# Single replacements in an antibody Fv designed against a YorD domain-containing protein

The target was a bacteriophage SP-beta YorD domain-containing protein from Bacillus, possibly a single domain of it. The site comprised a central loop, neighbouring strands and a helical stretch. All effects on binding described here, like the structures themselves, came from a structure prediction model and were not measured at the bench.

Target sequence: MIQVYRYDENLMFIEPMLISQKDEEGNYVIPSDCTTIPLPDSPSLFKAKFDAKKQKWIESATQEEIEAVLSSETIDDSPVSQLKQQNALLLMQLAEAQKQLQEQAETTSNLLLSLAEKGVL

Starting Fv: VH: QVQLVQSGAEVKKPGASVKVSCKASGYTFPNLVIHWVRQAPGQGLEWMGRIRVADANIKYAPRLQDRVTMTRDTSTSTVYMELSSLRSEDTAVYYCAREIRNILLYWGQGTTVTVSS VL: DVVMTQSPLSLPVTLGQPASISCKSSQSVDPDDPSTSLNWFQQRPGQSPRRLIYEISNRFSGVPDRFSGSGSGTDFTLKISRVEAEDVGVYYCMQVLNALFTFGQGTRLEIK

In silico complex, binder last:
């Protein structure tokens, strides 16, 4: 199988795909909306567009779009930002604790059932 | 708002492995790229590597490439970093960070990993 | 392999005075090459690192204008024109070269 990169009618990156189909000569059948050219390692493209003439992926985001993302977060040390980080951590810890309680309840239920089957309860 | 929430603290013995998770939420872009950076107590930042979630393209720091493994789960927007053959010098806070255009823009809260006998 | 060297490693400063942190790289940074860049980070006590300056000299939104970055080639500088109490922490430079990220050792800024 070979990995290819699919793009839309505006040549914008959509998704990677795996292709296994071969023609009679043993060559992979590459869909017309795909390329074997991988996304670049560095820098990561914000809006990846395939340049079919040059056979490479280019950045299609405007300078304004890039600068807006780079300047969108103001101060991450604010009391509000710190509280948001704490809340996210607490929510993840709560979800983990709830999962552990569910697993303990299942273990306890199985133990009680086993004891009842043996006549201990 | 973009948030990176990491799994909780871990205590491990030498020779074990640890797997730290980083869940991304609030992002609107198709290309999620997550880096791992660690910081031993009283020490500086050490880059460990990064994973591009879309195609699982990975780069490891050469110093750690034999012991570090990065994976992802696209359905939950979660990446994982596993460090094997743990040593006491692996005691550190482990951060995930989201990269946009070679910039580590958003950072997780950190996960403390303690390796002790 | 890229080696990033910061100096000084410890920088005590009187409030209101300027501070200057040097970062030298073993590999040149070409501002016209998108595969390379140099960035600065601040880490306040007990916090995750935060972004400060990207591509040598550009401040992120919310970073006070008393912070400035400069430099070229292999030599870079972060300056704080007037140090405030909130500036206490460790400052890191970082170079990106072909998807590899390398931090300097850090400079601890303290108030005298």
């Amino acid at each position: 199988m070979i990995q290819v990169y699919r793009y839309d009618e505006n040549l914008m990156f959509i998704e990677p795909m795996l292709i296994s189909q071969k023609d009679e000569e043993g060559n992979y059948v590459i869909p017309s909306d795909c390329t074997t050219i991988p996304l670049p390692d560095s820098p990561s493209l914000f809006k990846a567009k395939f340049d079919a003439k040059k056979q490479k992926w280019i950045e299609s985001a405007t300078q304004e779009e890039i600068e807006a993302v780079l300047s969108s977060e103001t101060i991450d040390d604010s009391p509000v930002s710190q509280l948001k980080q704490q809340n996210a951590l607490l929510l993840m810890q709560l979800a983990e604790a709830q999962k552990q309680l569910q697993e303990q309840a299942e273990t306890t239920s199985n133990l009680l059932l086993s004891l009842a089957e043996k006549g201990v309860l | 708002q973009v948030q990176l929430v990491q799994s909780g603290a871990e205590v491990k013995k030498p020779g074990a492995s640890v797997k730290v998770s980083c869940k991304a939420s609030g992002y609107t872009f198709p290309n999620l790229v997550i880096h791992w950076v660690r910081q031993a107590p009283g020490q500086g930042l050490e880059w460990m590597g990064r994973i591009r979630v879309a195609d699982a393209n990975i780069k490891y720091a050469p110093r750690l490439q034999d012991r570090v493994t990065m994976t992802r789960d696209t359905s939950t927007s979660t990446v994982y970093m596993e460090l094997s053959s743990l040593r006491s010098e692996d005691t550190a806070v482990y951060y995930c960070a989201r990269e946009i255009r070679n910039i580590l823009l958003y950072w997780g809260q950190g996960t403390t990993v303690t390796v002790s006998s | 392999d890229v080696v990033m060297t910061q100096s000084p490693l410890s920088l005590p400063v009187t409030l209101g005075q300027p501070a200057s942190i040097s970062c030298k790289s073993s590999q040149s940074v070409d501002p016209d090459d998108p595969s390379t860049s140099l960035n600065w980070f601040q880490q306040r006590p007990g916090q995750s690192p935060r972004r400060l300056i990207y591509e040598i000299s550009n401040r992120f939104s919310g970073v006070p204008d008393r912070f400035s970055g400069s430099g070229s080639g292999t030599d870079f500088t972060l300056k704080i024109s007037r140090v405030e109490a909130e500036d206490v922490g460790v400052y890191y430079c970082m170079q990106v070269l072909n998807a590899l990220f390398t931090f300097g050792q850090g400079t601890r800024l303290e108030i005298k």

Binder residues carry the prefix H: (heavy chain) or L: (light chain), and target residues carry none. Numbering is sequential along each chain rather than by an antibody scheme. Each mutant was made from, and compared with, the best design up to that point, called the parent sequence.

## H:Asn102→Trp

Computed binding went down with H:Asn102→Trp in CDR-H3. The asparagine had hydrogen-bonded to Ser42 and rested against Pro43 in the target's central loop, whereas the tryptophan could not be placed reliably. The bulky indole probably fitted poorly where a small amide had found a partner.

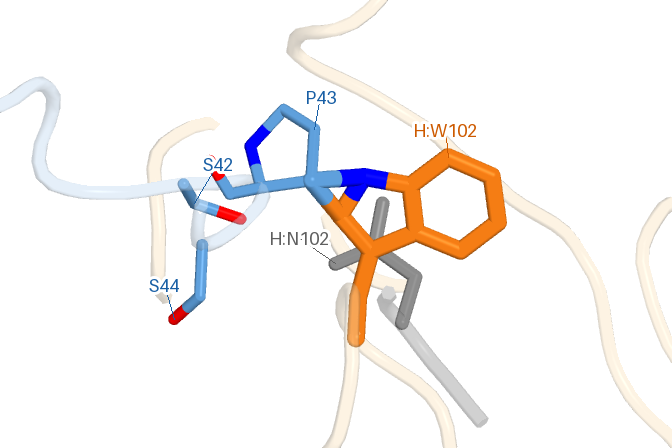
H:Asn102→Trp beside Ser42, Pro43 and Ser44, with the old side chain in gray, the new one in orange and target residues in blue. These views use one predicted model apiece and draw its polar contacts as dashes; some don't hold up in repeat predictions, and the text doesn't count them.

## H:Phe29→Tyr

The CDR-H1 replacement H:Phe29→Tyr ranked better and entered the parent sequence. Phenylalanine had lain against Phe46 and Val69, while tyrosine lay against Phe46 and Lys47, a more polar setting that may suit its hydroxyl. The binder also shifted. H:Pro30 met Phe13, H:Ala54 met Pro16 and H:Arg52 formed a salt bridge with Asp41, while H:Val5 left Met92 and H:Arg50 lost its hydrogen bond to the Asp41 backbone. The benefit may therefore have been partly indirect.

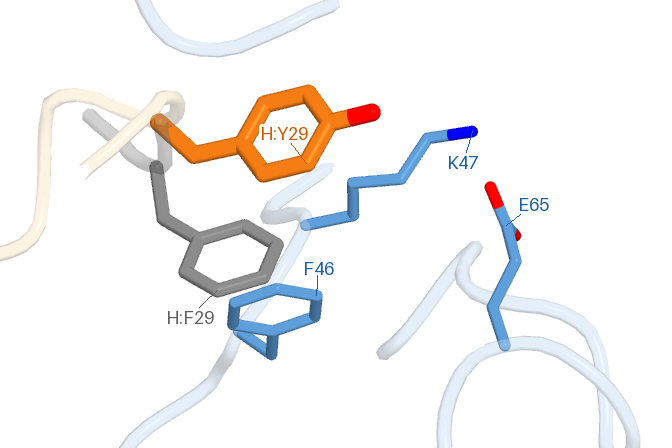
H:Phe29→Tyr near Phe46, Lys47 and Glu65, with the earlier binder superposed on the new pose.

## H:Tyr29→Ser

Predicted binding was essentially unchanged by H:Tyr29→Ser, and tyrosine was retained. Serine gave up Phe46 and Lys47 and made no consistent target contact. At Asp41, the H:Arg52 salt bridge disappeared and the H:Arg50 hydrogen bond returned. Ring packing at this position appeared dispensable in this background.

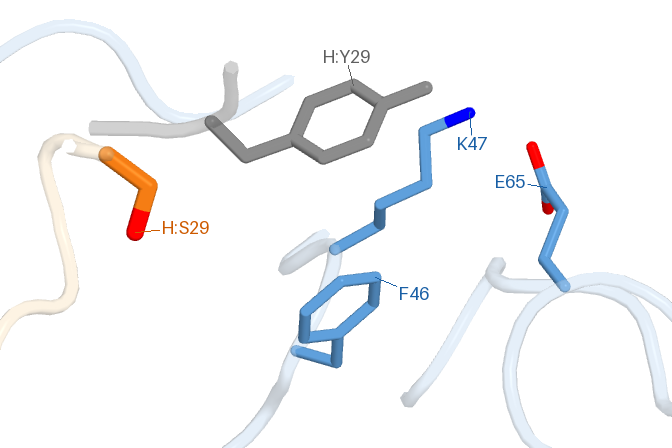
H:Tyr29→Ser shown with Phe46, Lys47 and Glu65.

## H:Arg101→His

The H:Arg101→His mutant came out ahead in the prediction and became the parent sequence. This CDR-H3 position kept its backbone-to-backbone hydrogen bond with Ser44 and its contact with Ile66, but lost a second bond to Ser44. Arginine's salt bridge with Glu59 gave way to a hydrogen bond and packing against the same residue. A compact polar ring may have fitted there better than a long, flexible cation.

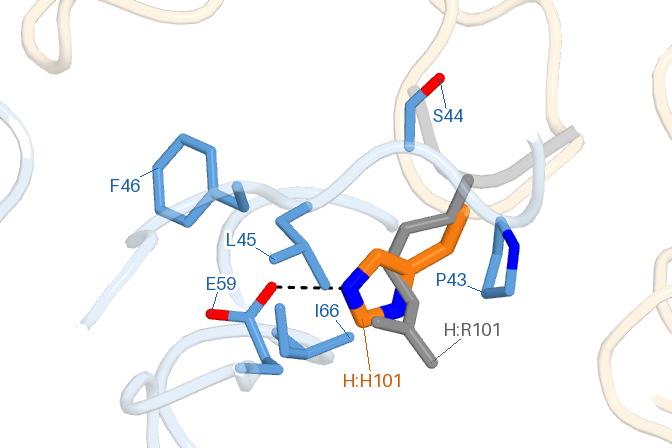
H:Arg101→His among Ser44, Phe46, Glu59 and Ile66.

## L:Ser35→His

In CDR-L1, L:Ser35→His was predicted to diminish binding and was not kept. Both side chains only grazed Ser42. Elsewhere, H:Arg50 gained a hydrogen bond to the Asp41 backbone and H:Tyr106 lost one to Ser72. The local contacts did not explain the decline.

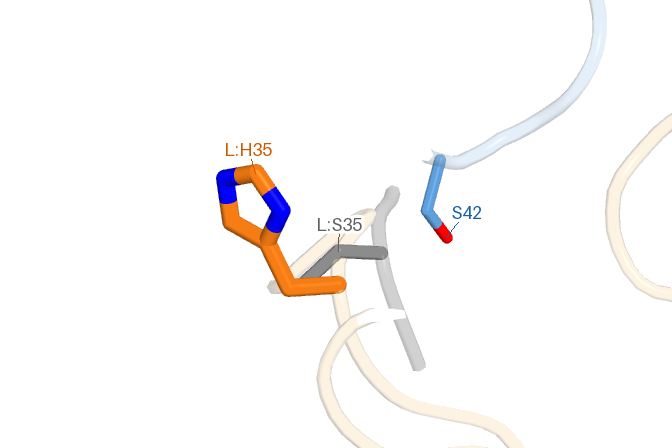
L:Ser35→His next to Ser42.

## H:Ala54→Pro

Computed binding went up sharply with H:Ala54→Pro, which was carried forward. Both residues sat against Phe13 and Pro16, and the only other change was the loss of packing between L:Arg51 and Glu73. No new partner accounted for the gain. Proline may have stiffened CDR-H2 in a suitable conformation, or covered this nonpolar patch more fully.

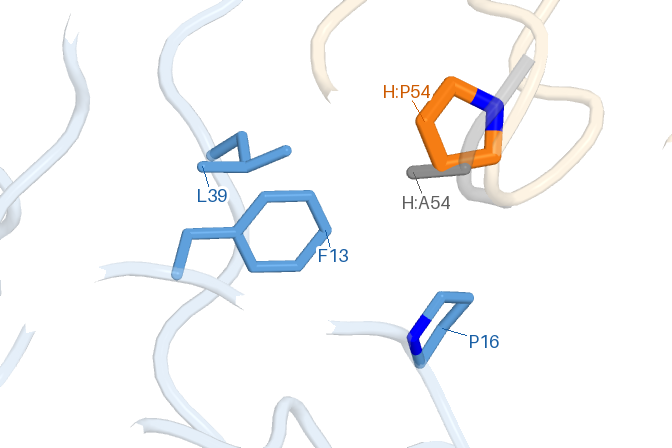
H:Ala54→Pro with Phe13, Pro16 and Leu39.

## H:Tyr29→Leu

The H:Tyr29→Leu mutant ranked far worse. Leucine still touched Phe46 and Lys47, so no lost partner explained the drop. Because serine had been tolerated earlier, the missing ring was unlikely to be the whole cause, and a branched, wholly nonpolar side chain may have suited the spot poorly.

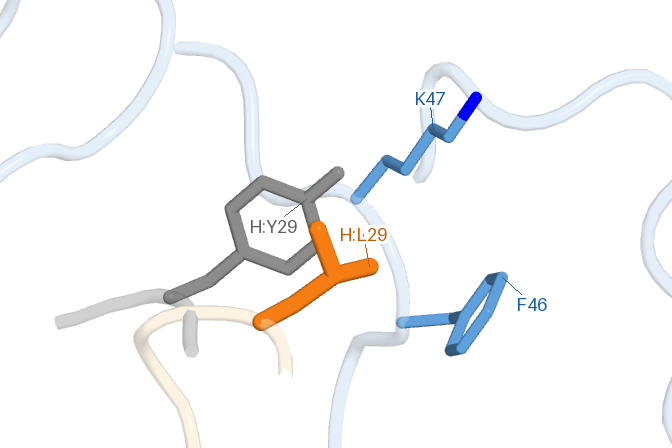
H:Tyr29→Leu beside Phe46 and Lys47.

## L:Val96→Arg

Predicted binding was much weaker after L:Val96→Arg in CDR-L3. Valine had scarcely reached Ser42, whereas arginine hydrogen-bonded to the Asp41 backbone. H:Ile100 gained contact with Val69, and H:Asn102 a bond to the Ser44 backbone. However, H:Val33 left Ser44, and H:Arg52 and H:Glu99 lost their bonds to the backbones of Pro40 and Ser44, respectively. The long, charged side chain seemingly disturbed the heavy chain's hold on the central loop.

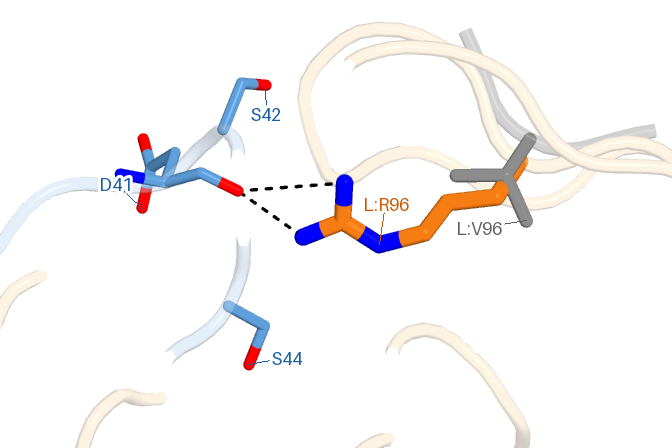
L:Val96→Arg near Asp41, Ser42 and Ser44, with the earlier binder overlaid on the new pose.

## H:Pro30→Asp

With H:Pro30→Asp, the design came out far behind in the prediction. This CDR-H1 proline had nestled against Phe13 and Ile14, but aspartate found no lasting partner. Contacts from H:Tyr29 to Lys47, H:Val33 to Ser44 and L:Arg51 to Ser72 also vanished, although H:Lys59 gained packing against Asp41. A carboxylate was probably a poor match for the hydrophobic patch.

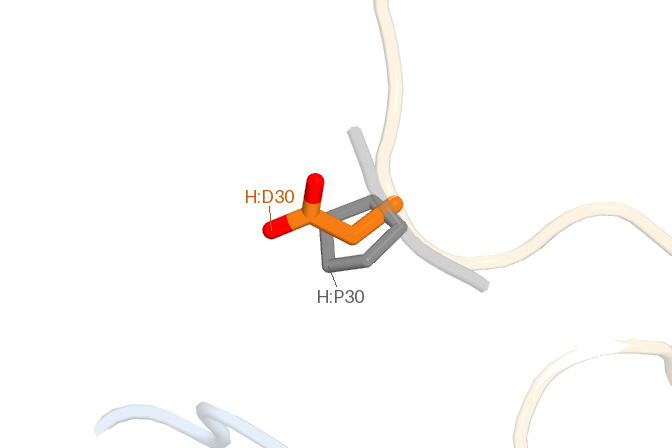
H:Pro30→Asp in superposed binders, with no target residue near enough to be drawn.

## L:Ser35→Thr

The L:Ser35→Thr mutant ranked about level with the parent sequence, which stayed in place. Serine had brushed Ser42 and Pro43, and threonine brushed only Ser42. L:Arg51 traded its bond to the Ser72 backbone for packing against Glu73. This peripheral position seemed to accept small hydroxyl residues more readily than histidine.

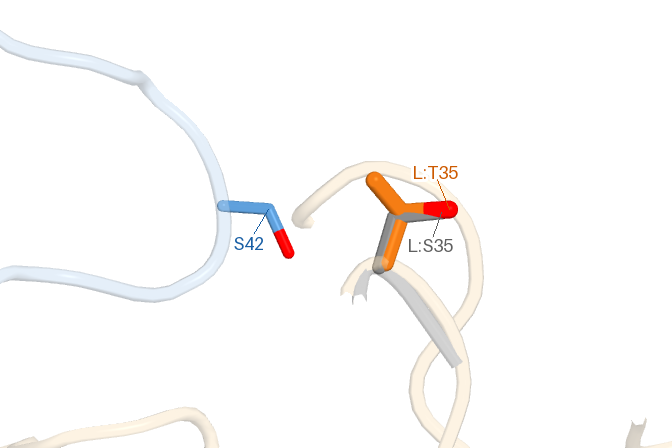
L:Ser35→Thr beside Ser42, with the two binders superposed.

## H:Asn57→Arg

Computed binding fell steeply with H:Asn57→Arg in CDR-H2. Asparagine had made only glancing contact with Asp41, and arginine merely skimmed Pro38, Leu39 and Asp41. H:Asn31 gained contact with Leu39, but H:Lys59 lost its salt bridge with Asp41. Another positive charge near H:Arg50, H:Arg52 and H:Lys59 may have upset their arrangement around that aspartate.

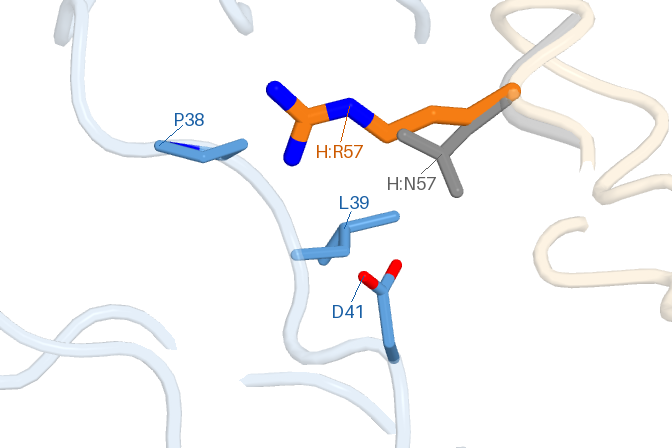
H:Asn57→Arg near Pro38, Leu39 and Asp41, with the two binders overlaid.

## H:Lys59→His

The replacement H:Lys59→His left predicted binding about the same and was not adopted. In place of lysine's salt bridge, histidine hydrogen-bonded to Asp41 and lay against it. H:Arg50 also bonded to the Asp41 backbone, H:Thr112 met Ala88 and L:Arg51 met Glu73. Together, these contacts may have offset the lost charge pair.

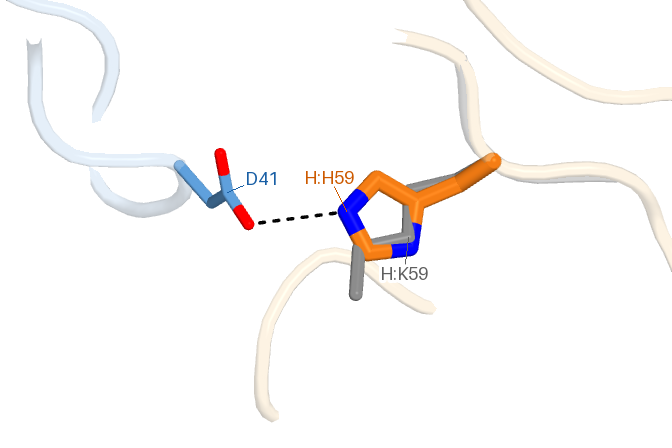
H:Lys59→His at Asp41, with the earlier binder aligned to the new pose.

## H:Tyr29→Phe

The reversion H:Tyr29→Phe ranked worse. Phenylalanine retained both Phe46 and Lys47, so the contacts offered no explanation. Tyrosine had now outranked phenylalanine in two backgrounds. Taken with the serine and leucine mutants, this suggested a preference for a hydroxyl-bearing residue, although no hydrogen bond from that group to the target was seen.

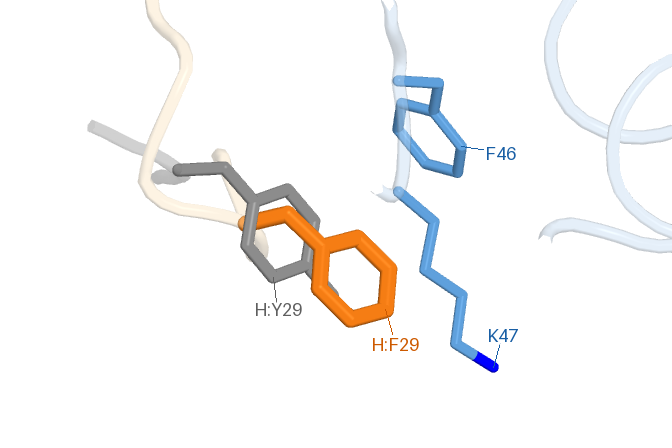
H:Tyr29→Phe alongside Phe46 and Lys47.

## H:Asp55→Ser

In CDR-H2, H:Asp55→Ser was predicted to diminish binding greatly. Aspartate had hydrogen-bonded to Tyr5 and pressed against Tyr5 and Pro16, whereas serine hardly reached those residues or Gln3. H:Arg52 moved from Leu39 toward Asp41 and Ser44, and H:Val33 lost Ser44. Serine was probably too short to replace the carboxylate as a partner for Tyr5.

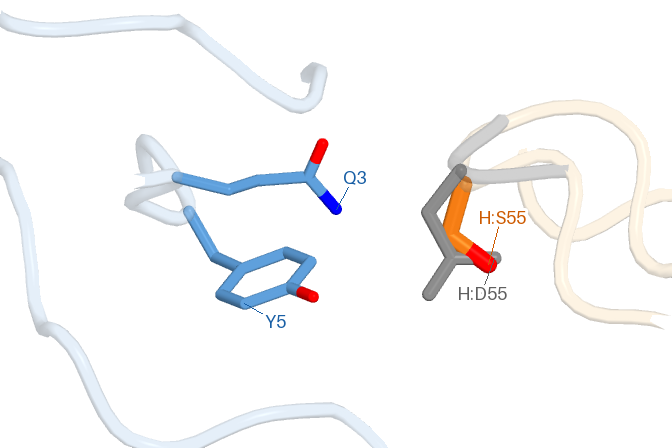
H:Asp55→Ser near Gln3 and Tyr5, with the two binders superposed.

## The design combining H:Phe29→Tyr, H:Arg101→His and H:Ala54→Pro

The best design carried these three heavy-chain replacements. It ranked far better than the starting Fv, and its interface was predicted with confidence.

Final Fv: VH: QVQLVQSGAEVKKPGASVKVSCKASGYTYPNLVIHWVRQAPGQGLEWMGRIRVPDANIKYAPRLQDRVTMTRDTSTSTVYMELSSLRSEDTAVYYCAREIHNILLYWGQGTTVTVSS VL: DVVMTQSPLSLPVTLGQPASISCKSSQSVDPDDPSTSLNWFQQRPGQSPRRLIYEISNRFSGVPDRFSGSGSGTDFTLKISRVEAEDVGVYYCMQVLNALFTFGQGTRLEIK

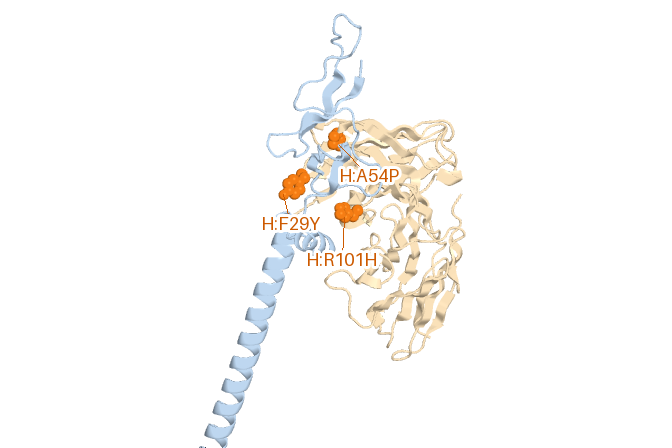
The final complex, with the target in pale blue, the binder in pale orange and side chains that differ from the start as orange spheres.

The predictions favored a binder that surrounded the central loop, from Leu39 to Phe46, with mostly polar partners. H:Arg50, H:Arg52 and H:Lys59 paired with Asp41, although histidine served about as well at H:59. H:Glu99, H:His101 and H:Asn102 hydrogen-bonded to Ser42 or Ser44, with histidine preferred to arginine beside Glu59.

Around Phe13, Ile14 and Pro16, the predictions favored compact, nonpolar prolines at H:30 and H:54, with aspartate at H:55 reaching Tyr5. At H:29, tyrosine was preferred to phenylalanine and leucine, and serine matched it in an earlier background. H:Ile103, H:Leu105, L:Tyr54 and L:Phe60 covered Leu70 on the helix but were never varied.

Computed binding suffered when larger side chains were placed around the central loop (H:Trp102, H:Arg57, L:His35 and L:Arg96), when a charge faced the Phe13 patch, or when the partner of Tyr5 was shortened.